The target is a type II toxin-antitoxin system RelE/ParE family toxin from a Betaproteobacteria bacterium.

Target sequence: MTRRVILRERAQNDLRSAFEWYESQRRGLGEAFLAAVGERLESIAAFPNANPVIWREMRRAIVSRFPYLVFYIPKAERIDVLAVLHHARNPADWPSR

Starting minibinder sequence: NNEEKARQIAFEALFALASGDEDPKEFIKKYKEEMPEQIELAVSVFKEILKEVLGDDDDDDDAFEDDEEAQKLYKKFVEAAQ

This is the structural model for those sequences.
């Protein structure tokens, strides 16, 4: 039985911000980004413990083709996504508004 | 925007501090020098992340205050940010 994936409010805002930034770079790129995130969320739902642990129950997954990370907590009957954030170590590579 | 950058710093700091693979002073020093305005906000966000991980079903304030590891992680980040 696949657990339901819940995007917490800040994670929803993360996706909206990244989508808007990618669309400002090239029309359609934001849709490609959301599709890649969706693929990762489906993988997380199917295999919630396959990705590395950050701390305690929180895990980190890589979004395919985009430099983004999904931070999530698998719970008994659901999976909470806390954040979807750019993973660049160099602040100069971060998206800006 | 400062909040988004602060959140990125806080999650990266948690990974660095919890893994023990990097020197937290060197990691945080770079952000402190390059983005000093975001570091103070990142300290607050880091605490909120620890609270979210420890418990969102109960009164979370007691869980964070009573968790020795969480307190040590938070103290390390605060000291490095100063």
């Amino acid at each position: 039985m696949t657990r339901r994936v819940i995007l917490r409010e800040r994670a929803q805002n993360d996706l909206r911000s990244a989508f808007e930034w990618y669309e400002s770079q090239r029309r359609g790129l934001g849709e490609a980004f959301l599709a890649a995130v969706g693929e990762r969320l489906e993988s997380i739902a199917a295999f919630p413990n396959a990705n590395p642990v950050i701390w305690r129950e929180m895990r980190r997954a890589i979004v395919s083709r985009f430099p983004y990370l999904v931070f999530y907590i698998p719970k008994a009957e659901r999976i909470d996504v806390l954040a979807v954030l750019h993973h660049a170590r160099n602040p100069a590579d971060w998206p800006s508004r | 925007n400062n909040e988004e950058k602060a959140r990125q710093i806080a999650f990266e700091a948690l990974f660095a501090l919890a893994s023990g693979d990097e020197d937290p002073k060197e990691f945080i020093k770079k952000y402190k020098e390059e983005m000093p305005e975001q570091i103070e906000l990142a300290v607050s966000v880091f605490k909120e992340i620890l609270k979210e991980v420890l418990g969102d079903d109960d009164d979370d304030d007691d869980a964070f205050e009573d968790d020795e590891e969480a307190q040590k992680l938070y103290k390390k980040f605060v000291e490095a940010a100063q």

All structures and binding effects here are computed, and would need experiments to confirm them.

## Step 1: Tyr31 and Ala70

The binder takes two replacements, tyrosine 31 to methionine and alanine 70 to methionine. Tyr31 hydrogen-bonds to the target's Arg89 backbone and rests against Pro91 and Trp94, while Ala70 touches target Trp55.

The variant is predicted to bind far worse, so the starting design remains the current lead. No reliable bound arrangement emerges. A lost hydrogen bond or crowding at Trp55 could be responsible, but the two cannot be separated.

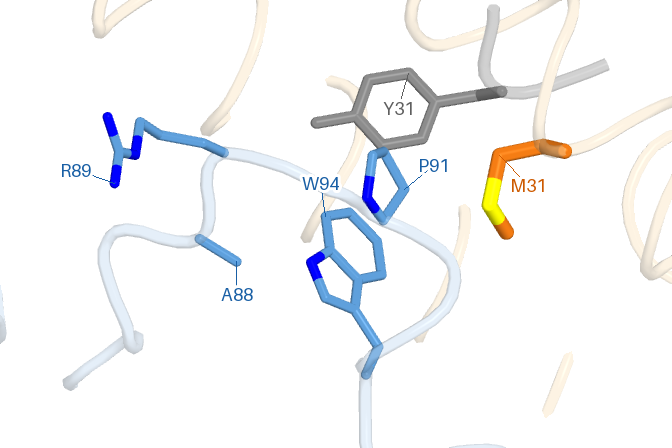
Binder tyrosine 31 to methionine near target Arg89, Pro91 and Trp94, with the old side chain gray, the new one orange and target residues blue. Throughout, dashed lines are the polar contacts of just the one model drawn; the text follows the consensus of the predictions, so the two can differ.

## Step 2: Met35 and Asp56

Two binder loop residues change, methionine 35 to isoleucine and aspartate 56 to glutamate. Met35 touches target Pro91 and Trp94, and Asp56 forms a salt bridge with target Lys75.

Predicted binding is about the same, and neither replacement is kept. Neither new residue holds a steady target contact, which suggests that the original loop contacts contribute little.

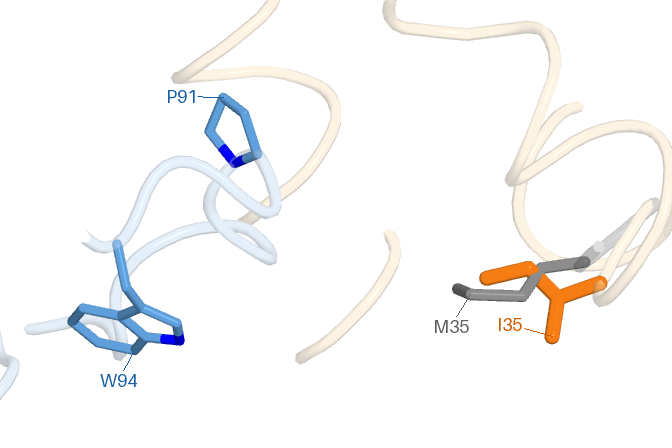
Binder methionine 35 to isoleucine, with target Pro91 and Trp94.

## Step 3: Leu73

In binder helix 5, the replacement is leucine 73 to tryptophan. The leucine lies against target Trp55.

This is expected to hurt binding and is dropped. Trp73 still meets Trp55, and binder Glu4 gains a hydrogen bond to target Ser17. However, binder Leu14, Ala18 and Glu52 lose their respective contacts with target Ile54, Trp55 and Arg8. The larger ring may shift the binder's seating.

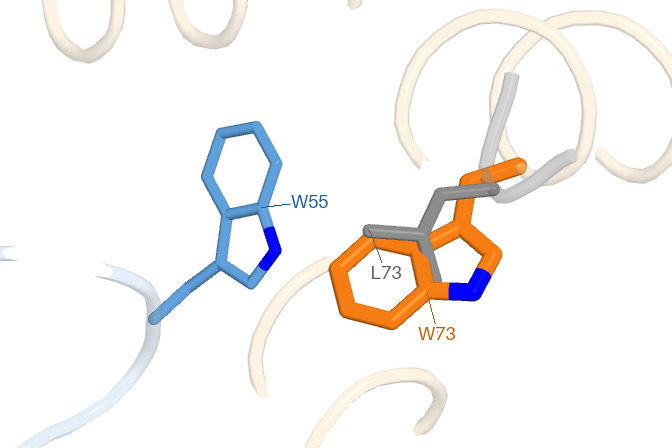
Binder leucine 73 to tryptophan, beside target Trp55.

## Step 4: Leu50

Binder helix 3 takes leucine 50 to tryptophan. This leucine also touches target Trp55.

The replacement is predicted to destabilize the complex severely, and the current lead stands. The binder cannot be placed with confidence, perhaps because the space beside Trp55 is too small for a second indole ring.

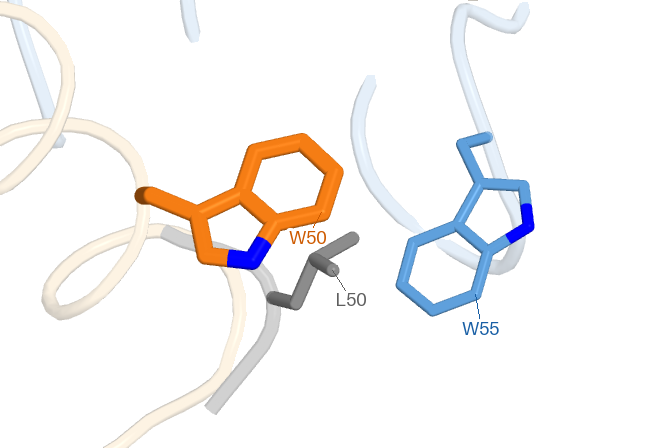
Binder leucine 50 to tryptophan near target Trp55, with the variant overlaid on the earlier design's pose.

## Step 5: Arg7

The replacement is arginine 7 to glutamine, in binder helix 1. On the target, Arg7 forms a salt bridge with Asp14, hydrogen-bonds to the Leu82 backbone, and touches Leu85 and the like-charged Arg10.

Binding is expected to stay level, so arginine remains. Gln7 keeps only the Arg10 contact, and binder Leu14 leaves target Ile54. Meanwhile, binder Glu4 hydrogen-bonds to target Ser17, and binder Phe11 and Glu52 reach Arg10. These gains and reduced charge repulsion may offset the losses.

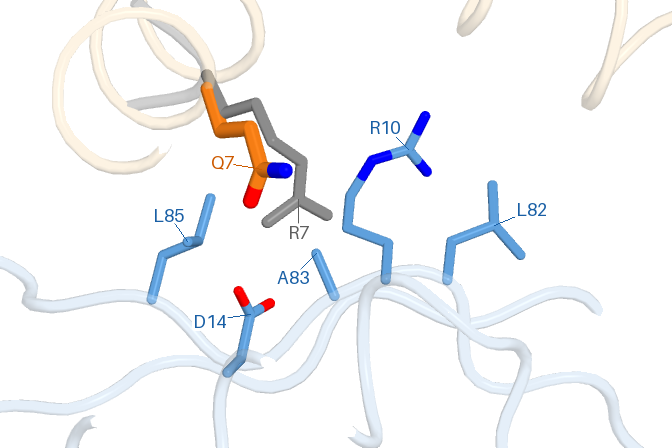
Binder arginine 7 to glutamine, with target Arg10, Asp14, Leu82 and Leu85.

## Step 6: Phe11 and Glu52

This step pairs phenylalanine 11 to methionine in binder helix 1 with glutamate 52 to aspartate in helix 3. Phe11 covers Met58, Phe71, Ala83 and Leu85 on the target, and Glu52 forms a salt bridge with target Arg8.

The pair is predicted to be neutral and is not adopted. Asp52 preserves the bridge, Met11 reaches only Met58 and Phe71, and binder Tyr31 loses target Trp94. A flexible hydrophobic side chain appears to cover enough of this patch.

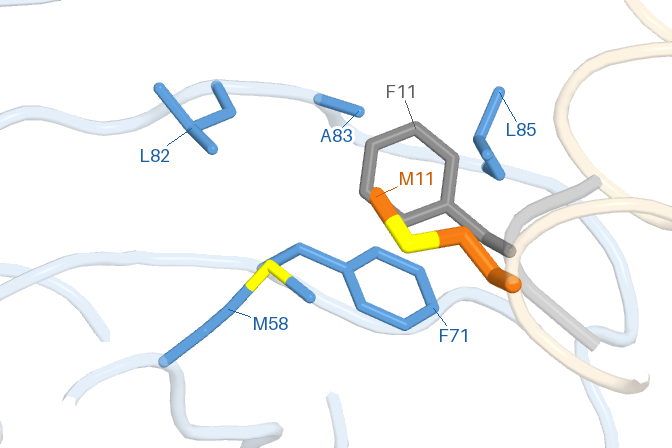
Binder phenylalanine 11 to methionine, with target Met58, Phe71, Ala83 and Leu85.

## Step 7: Asp67 and Leu73

The binder replacements are aspartate 67 to asparagine and leucine 73 to lysine. Asp67, in a loop, forms a salt bridge with target Arg56, while Leu73 contacts target Trp55.

The variant is expected to be a much weaker binder and is discarded. Asn67 only grazes Arg56, although Lys73 still meets Trp55. Binder Ala18 loses Trp55 and binder Val53 loses Arg56. Removing an acid near arginine and putting a charge among hydrophobic residues are both plausible costs.

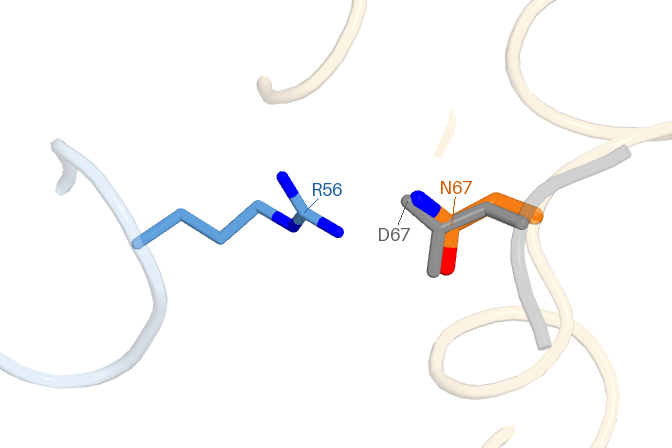
Binder aspartate 67 to asparagine, beside target Arg56.

## Step 8: Leu50

Binder leucine 50, which leans against target Trp55, changes to tyrosine.

Predicted binding is far worse, and leucine stays. As with tryptophan, there is no dependable bound structure. Together, the two results suggest that this site has little room for a large aromatic ring.

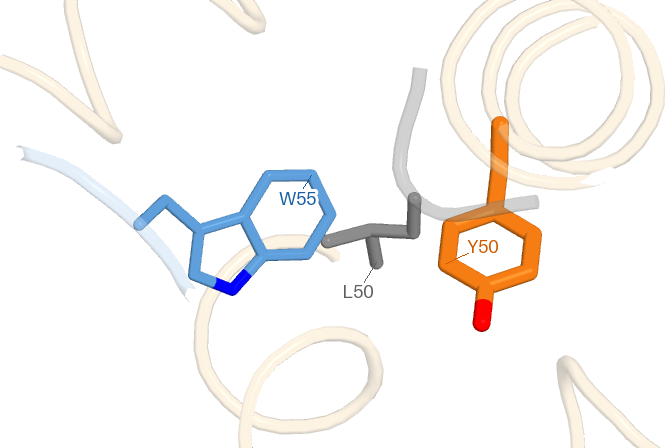
Binder leucine 50 to tyrosine, beside target Trp55.

## Step 9: Glu4 and Phe15

Binder helix 1 takes glutamate 4 to leucine and phenylalanine 15 to glutamate. Glu4 has no consistent target partner, and Phe15 touches target Ile54.

The variant is predicted to bind better and becomes the current lead, carrying both replacements. Glu15 retains Ile54 and adds a salt bridge with target Arg60. Leu4 just brushes target Asp14, Ser17 and Leu85, while binder Leu14 loses Ile54. The new charge pair may contribute, but neither replacement is tested alone.

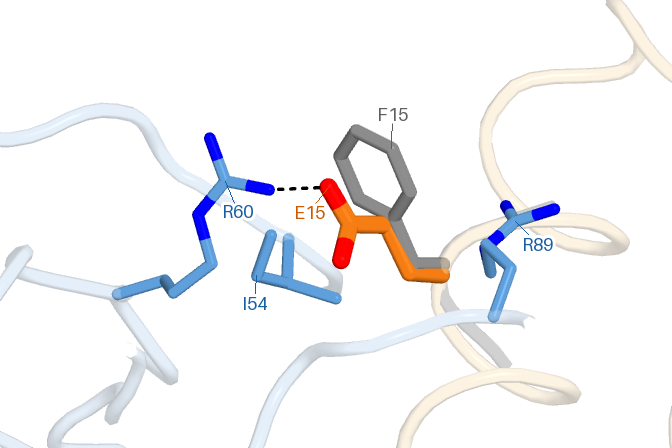
Binder phenylalanine 15 to glutamate, with target Ile54, Arg60 and Arg89.

## Step 10: Glu3

The replacement is glutamate 3 to tyrosine, near the start of binder helix 1. Glu3 makes no lasting contact with the target.

It is expected neither to help nor to hurt, and is left out. Tyr3 hydrogen-bonds to target Arg10, possibly gaining little over bonding to water.

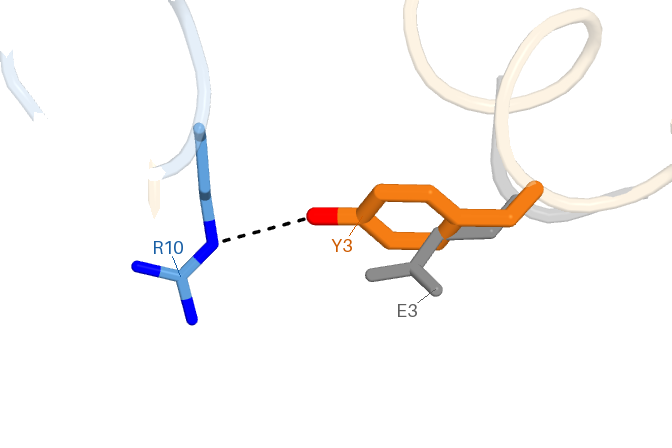
Binder glutamate 3 to tyrosine, beside target Arg10.

## Step 11: Glu3 and Ala13

Glutamate 3 to tyrosine now comes with alanine 13 to glycine in the same binder helix. Neither original residue steadily touches the target.

Predicted binding hardly moves, and the current lead is unchanged. Tyr3 lies against target Arg10 and hydrogen-bonds to it, while Gly13 finds no partner. Binder Lys30 loses a hydrogen bond that the current lead makes to the target's Arg89 backbone. These effects may be small or may cancel.

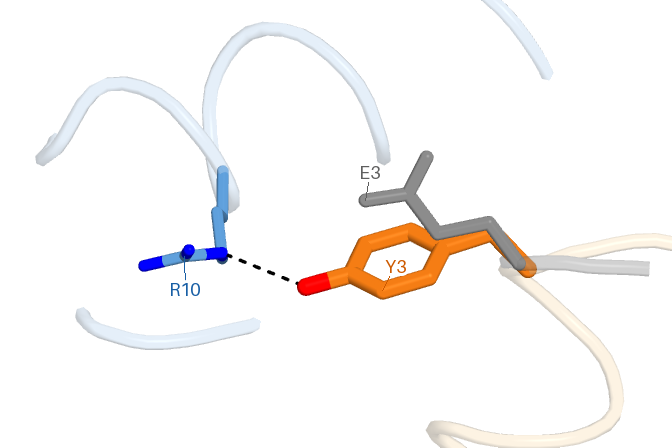
Binder glutamate 3 to tyrosine, shown with target Arg10.

## Step 12: Phe11

Binder phenylalanine 11 changes to tyrosine. The original ring sits on target Met58, Phe71, Ala83 and Leu85.

The complex is predicted to be about as stable, so phenylalanine is retained. Tyr11 has the same partners, though binder Lys30 again loses its bond to target Arg89. The patch seems to tolerate a hydroxyl without rewarding it.

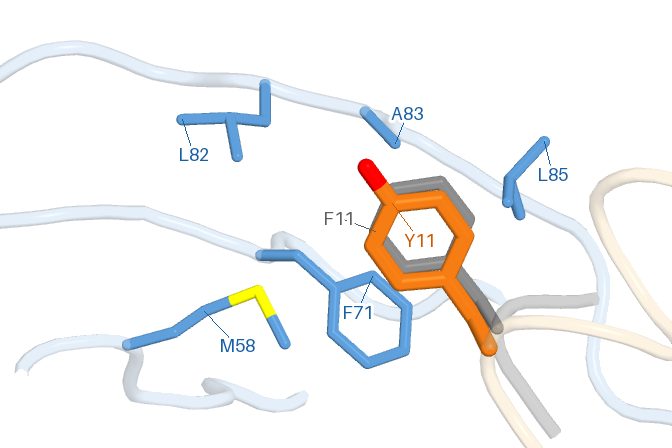
Binder phenylalanine 11 to tyrosine, with target Met58, Phe71, Ala83 and Leu85.

## Step 13: Gln8

This step changes glutamine 8 to valine in binder helix 1. In the current lead, Gln8 touches target Leu85 and Trp94.

The variant is expected to be a comparable binder and is not carried forward. Val8 keeps both partners and adds target Ala88, which binder Glu12 and Tyr31 also now reach. Compact valine apparently fits, but the extra contacts bring no predicted benefit.

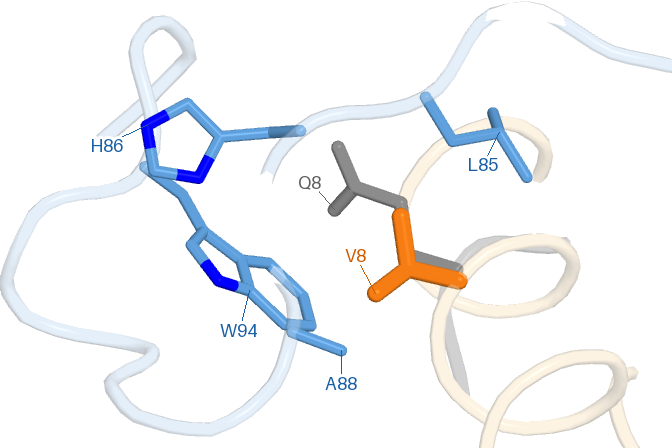
Binder glutamine 8 to valine, with target Leu85, Ala88 and Trp94.

## Step 14: Asp56

The replacement is aspartate 56 to valine, at the binder loop position that forms a salt bridge with target Lys75.

Predicted binding is essentially unchanged, and aspartate stays. Val56 has no stable target contact. As in step 2, the bridge looks dispensable, perhaps because the loop is mobile.

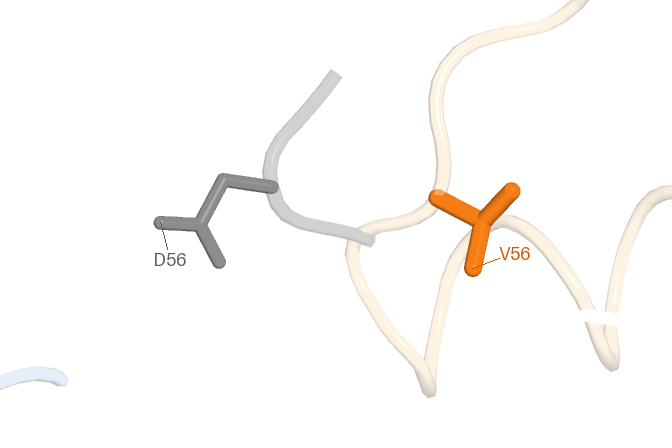
Binder aspartate 56 to valine, with the old binder overlaid on the new pose and no target residue near enough to draw.

## Step 15: Glu12

Binder helix 1 takes glutamate 12 to isoleucine. In the current lead, Glu12 only skims target His86, His87, Ala88, Arg89 and Trp94, without its starting salt bridge to Arg89.

The replacement is predicted to stabilize the complex and joins the current lead. Ile12 rests against Arg89, and binder Gln8 gains contact with His86. Binder Ile9, Leu14 and Lys30 lose their respective links to target Trp94, Trp55 and the Arg89 backbone. A nonpolar side chain probably suits arginine's hydrocarbon stem better than a poorly paired acid does.

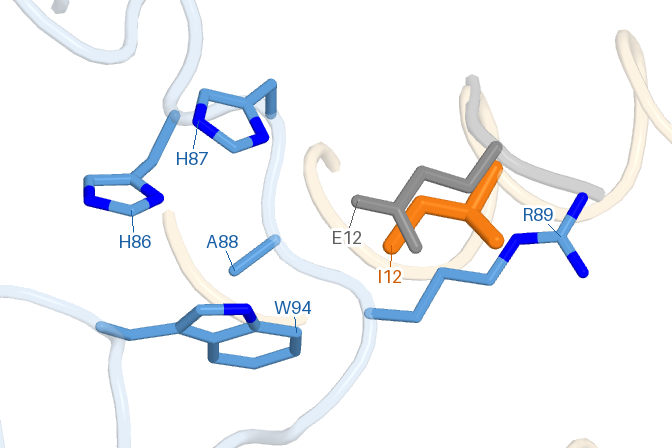
Binder glutamate 12 to isoleucine, with target His86, Ala88, Arg89 and Trp94.

## Step 16: Lys5

Lysine 5 changes to arginine in binder helix 1. The lysine lies along target Trp94.

No appreciable effect on binding is expected, and the current lead stands. Arg5 keeps that contact, and binder Leu14 regains target Trp55. Either long, positive side chain seems to suit the Trp94 ring.

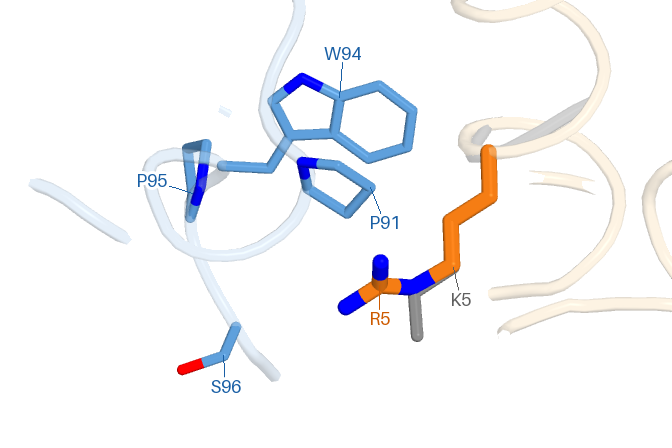
Binder lysine 5 to arginine, with target Pro91, Trp94, Pro95 and Ser96.

## Step 17: Gln8

The binder replacement is glutamine 8 to tryptophan. Gln8 now touches target Leu85, His86 and Trp94, and hydrogen-bonds to the His86 backbone.

The variant is expected to be a weaker binder and is set aside. Trp8 bonds to the target backbone at His86 and Ala88 and contacts Arg89, Pro91 and Trp94, but leaves Leu85. Binder Leu14 and Lys30 gain target Trp55 and Pro91, respectively, while binder Tyr31 and Met35 both lose Trp94. Unlike valine, the bulky ring may displace its own neighbors.

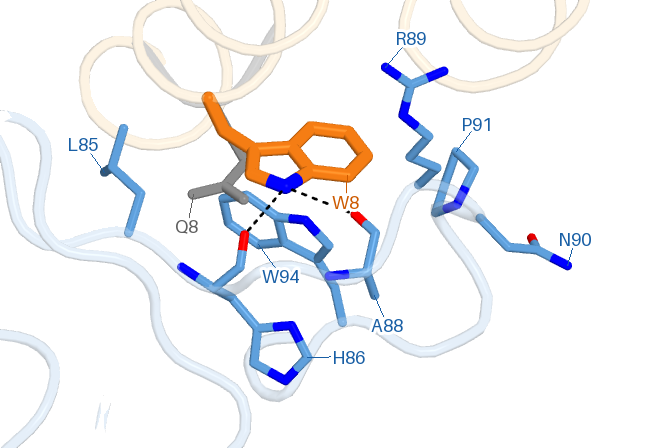
Binder glutamine 8 to tryptophan, with target His86, Ala88, Arg89, Pro91 and Trp94.

## The resulting design

The best design comes from step 15 and is predicted to bind far better than the start. It carries glutamate 4 to leucine, glutamate 12 to isoleucine and phenylalanine 15 to glutamate.

Final sequence: NNELKARQIAFIALEALASGDEDPKEFIKKYKEEMPEQIELAVSVFKEILKEVLGDDDDDDDAFEDDEEAQKLYKKFVEAAQ

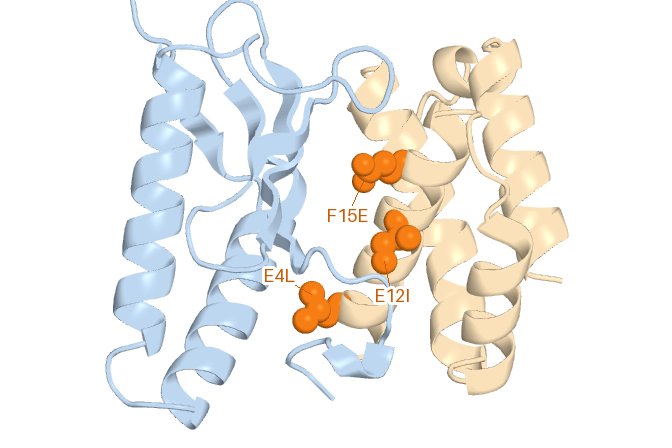
The final complex, with the target pale blue, the binder pale orange and side chains that differ from the start as orange spheres.

## What the predictions favor

Around target Trp55, the predictions favor small or aliphatic side chains, supplied by binder Ala18, Leu50, Val53, Leu54, Ala70 and Leu73. Leucine is preferred among the residues tried at 50 and 73. Beside them, the binder's acidic Asp67 and Glu69 pair with target Arg56.

Along binder helix 1, they favor a hydrophobic residue at 11 over target Met58 and Phe71, isoleucine at 12 against target Arg89, and a modest side chain at 8. Glutamate at 15, facing target Arg60, is favored together with leucine at 4. In helix 2, binder Tyr31 links the target's Arg89 backbone with Pro91 and Trp94, and looks worth preserving, although it is never changed alone.

The replacements tried at binder positions 3, 5, 7 and 56 make little predicted difference, so added or lost contacts alone are a poor guide. The predictions disfavor large aromatics at 50 and tryptophan at 8 or 73. They also weigh heavily against methionines at both 31 and 70, and against asparagine at 67 combined with lysine at 73.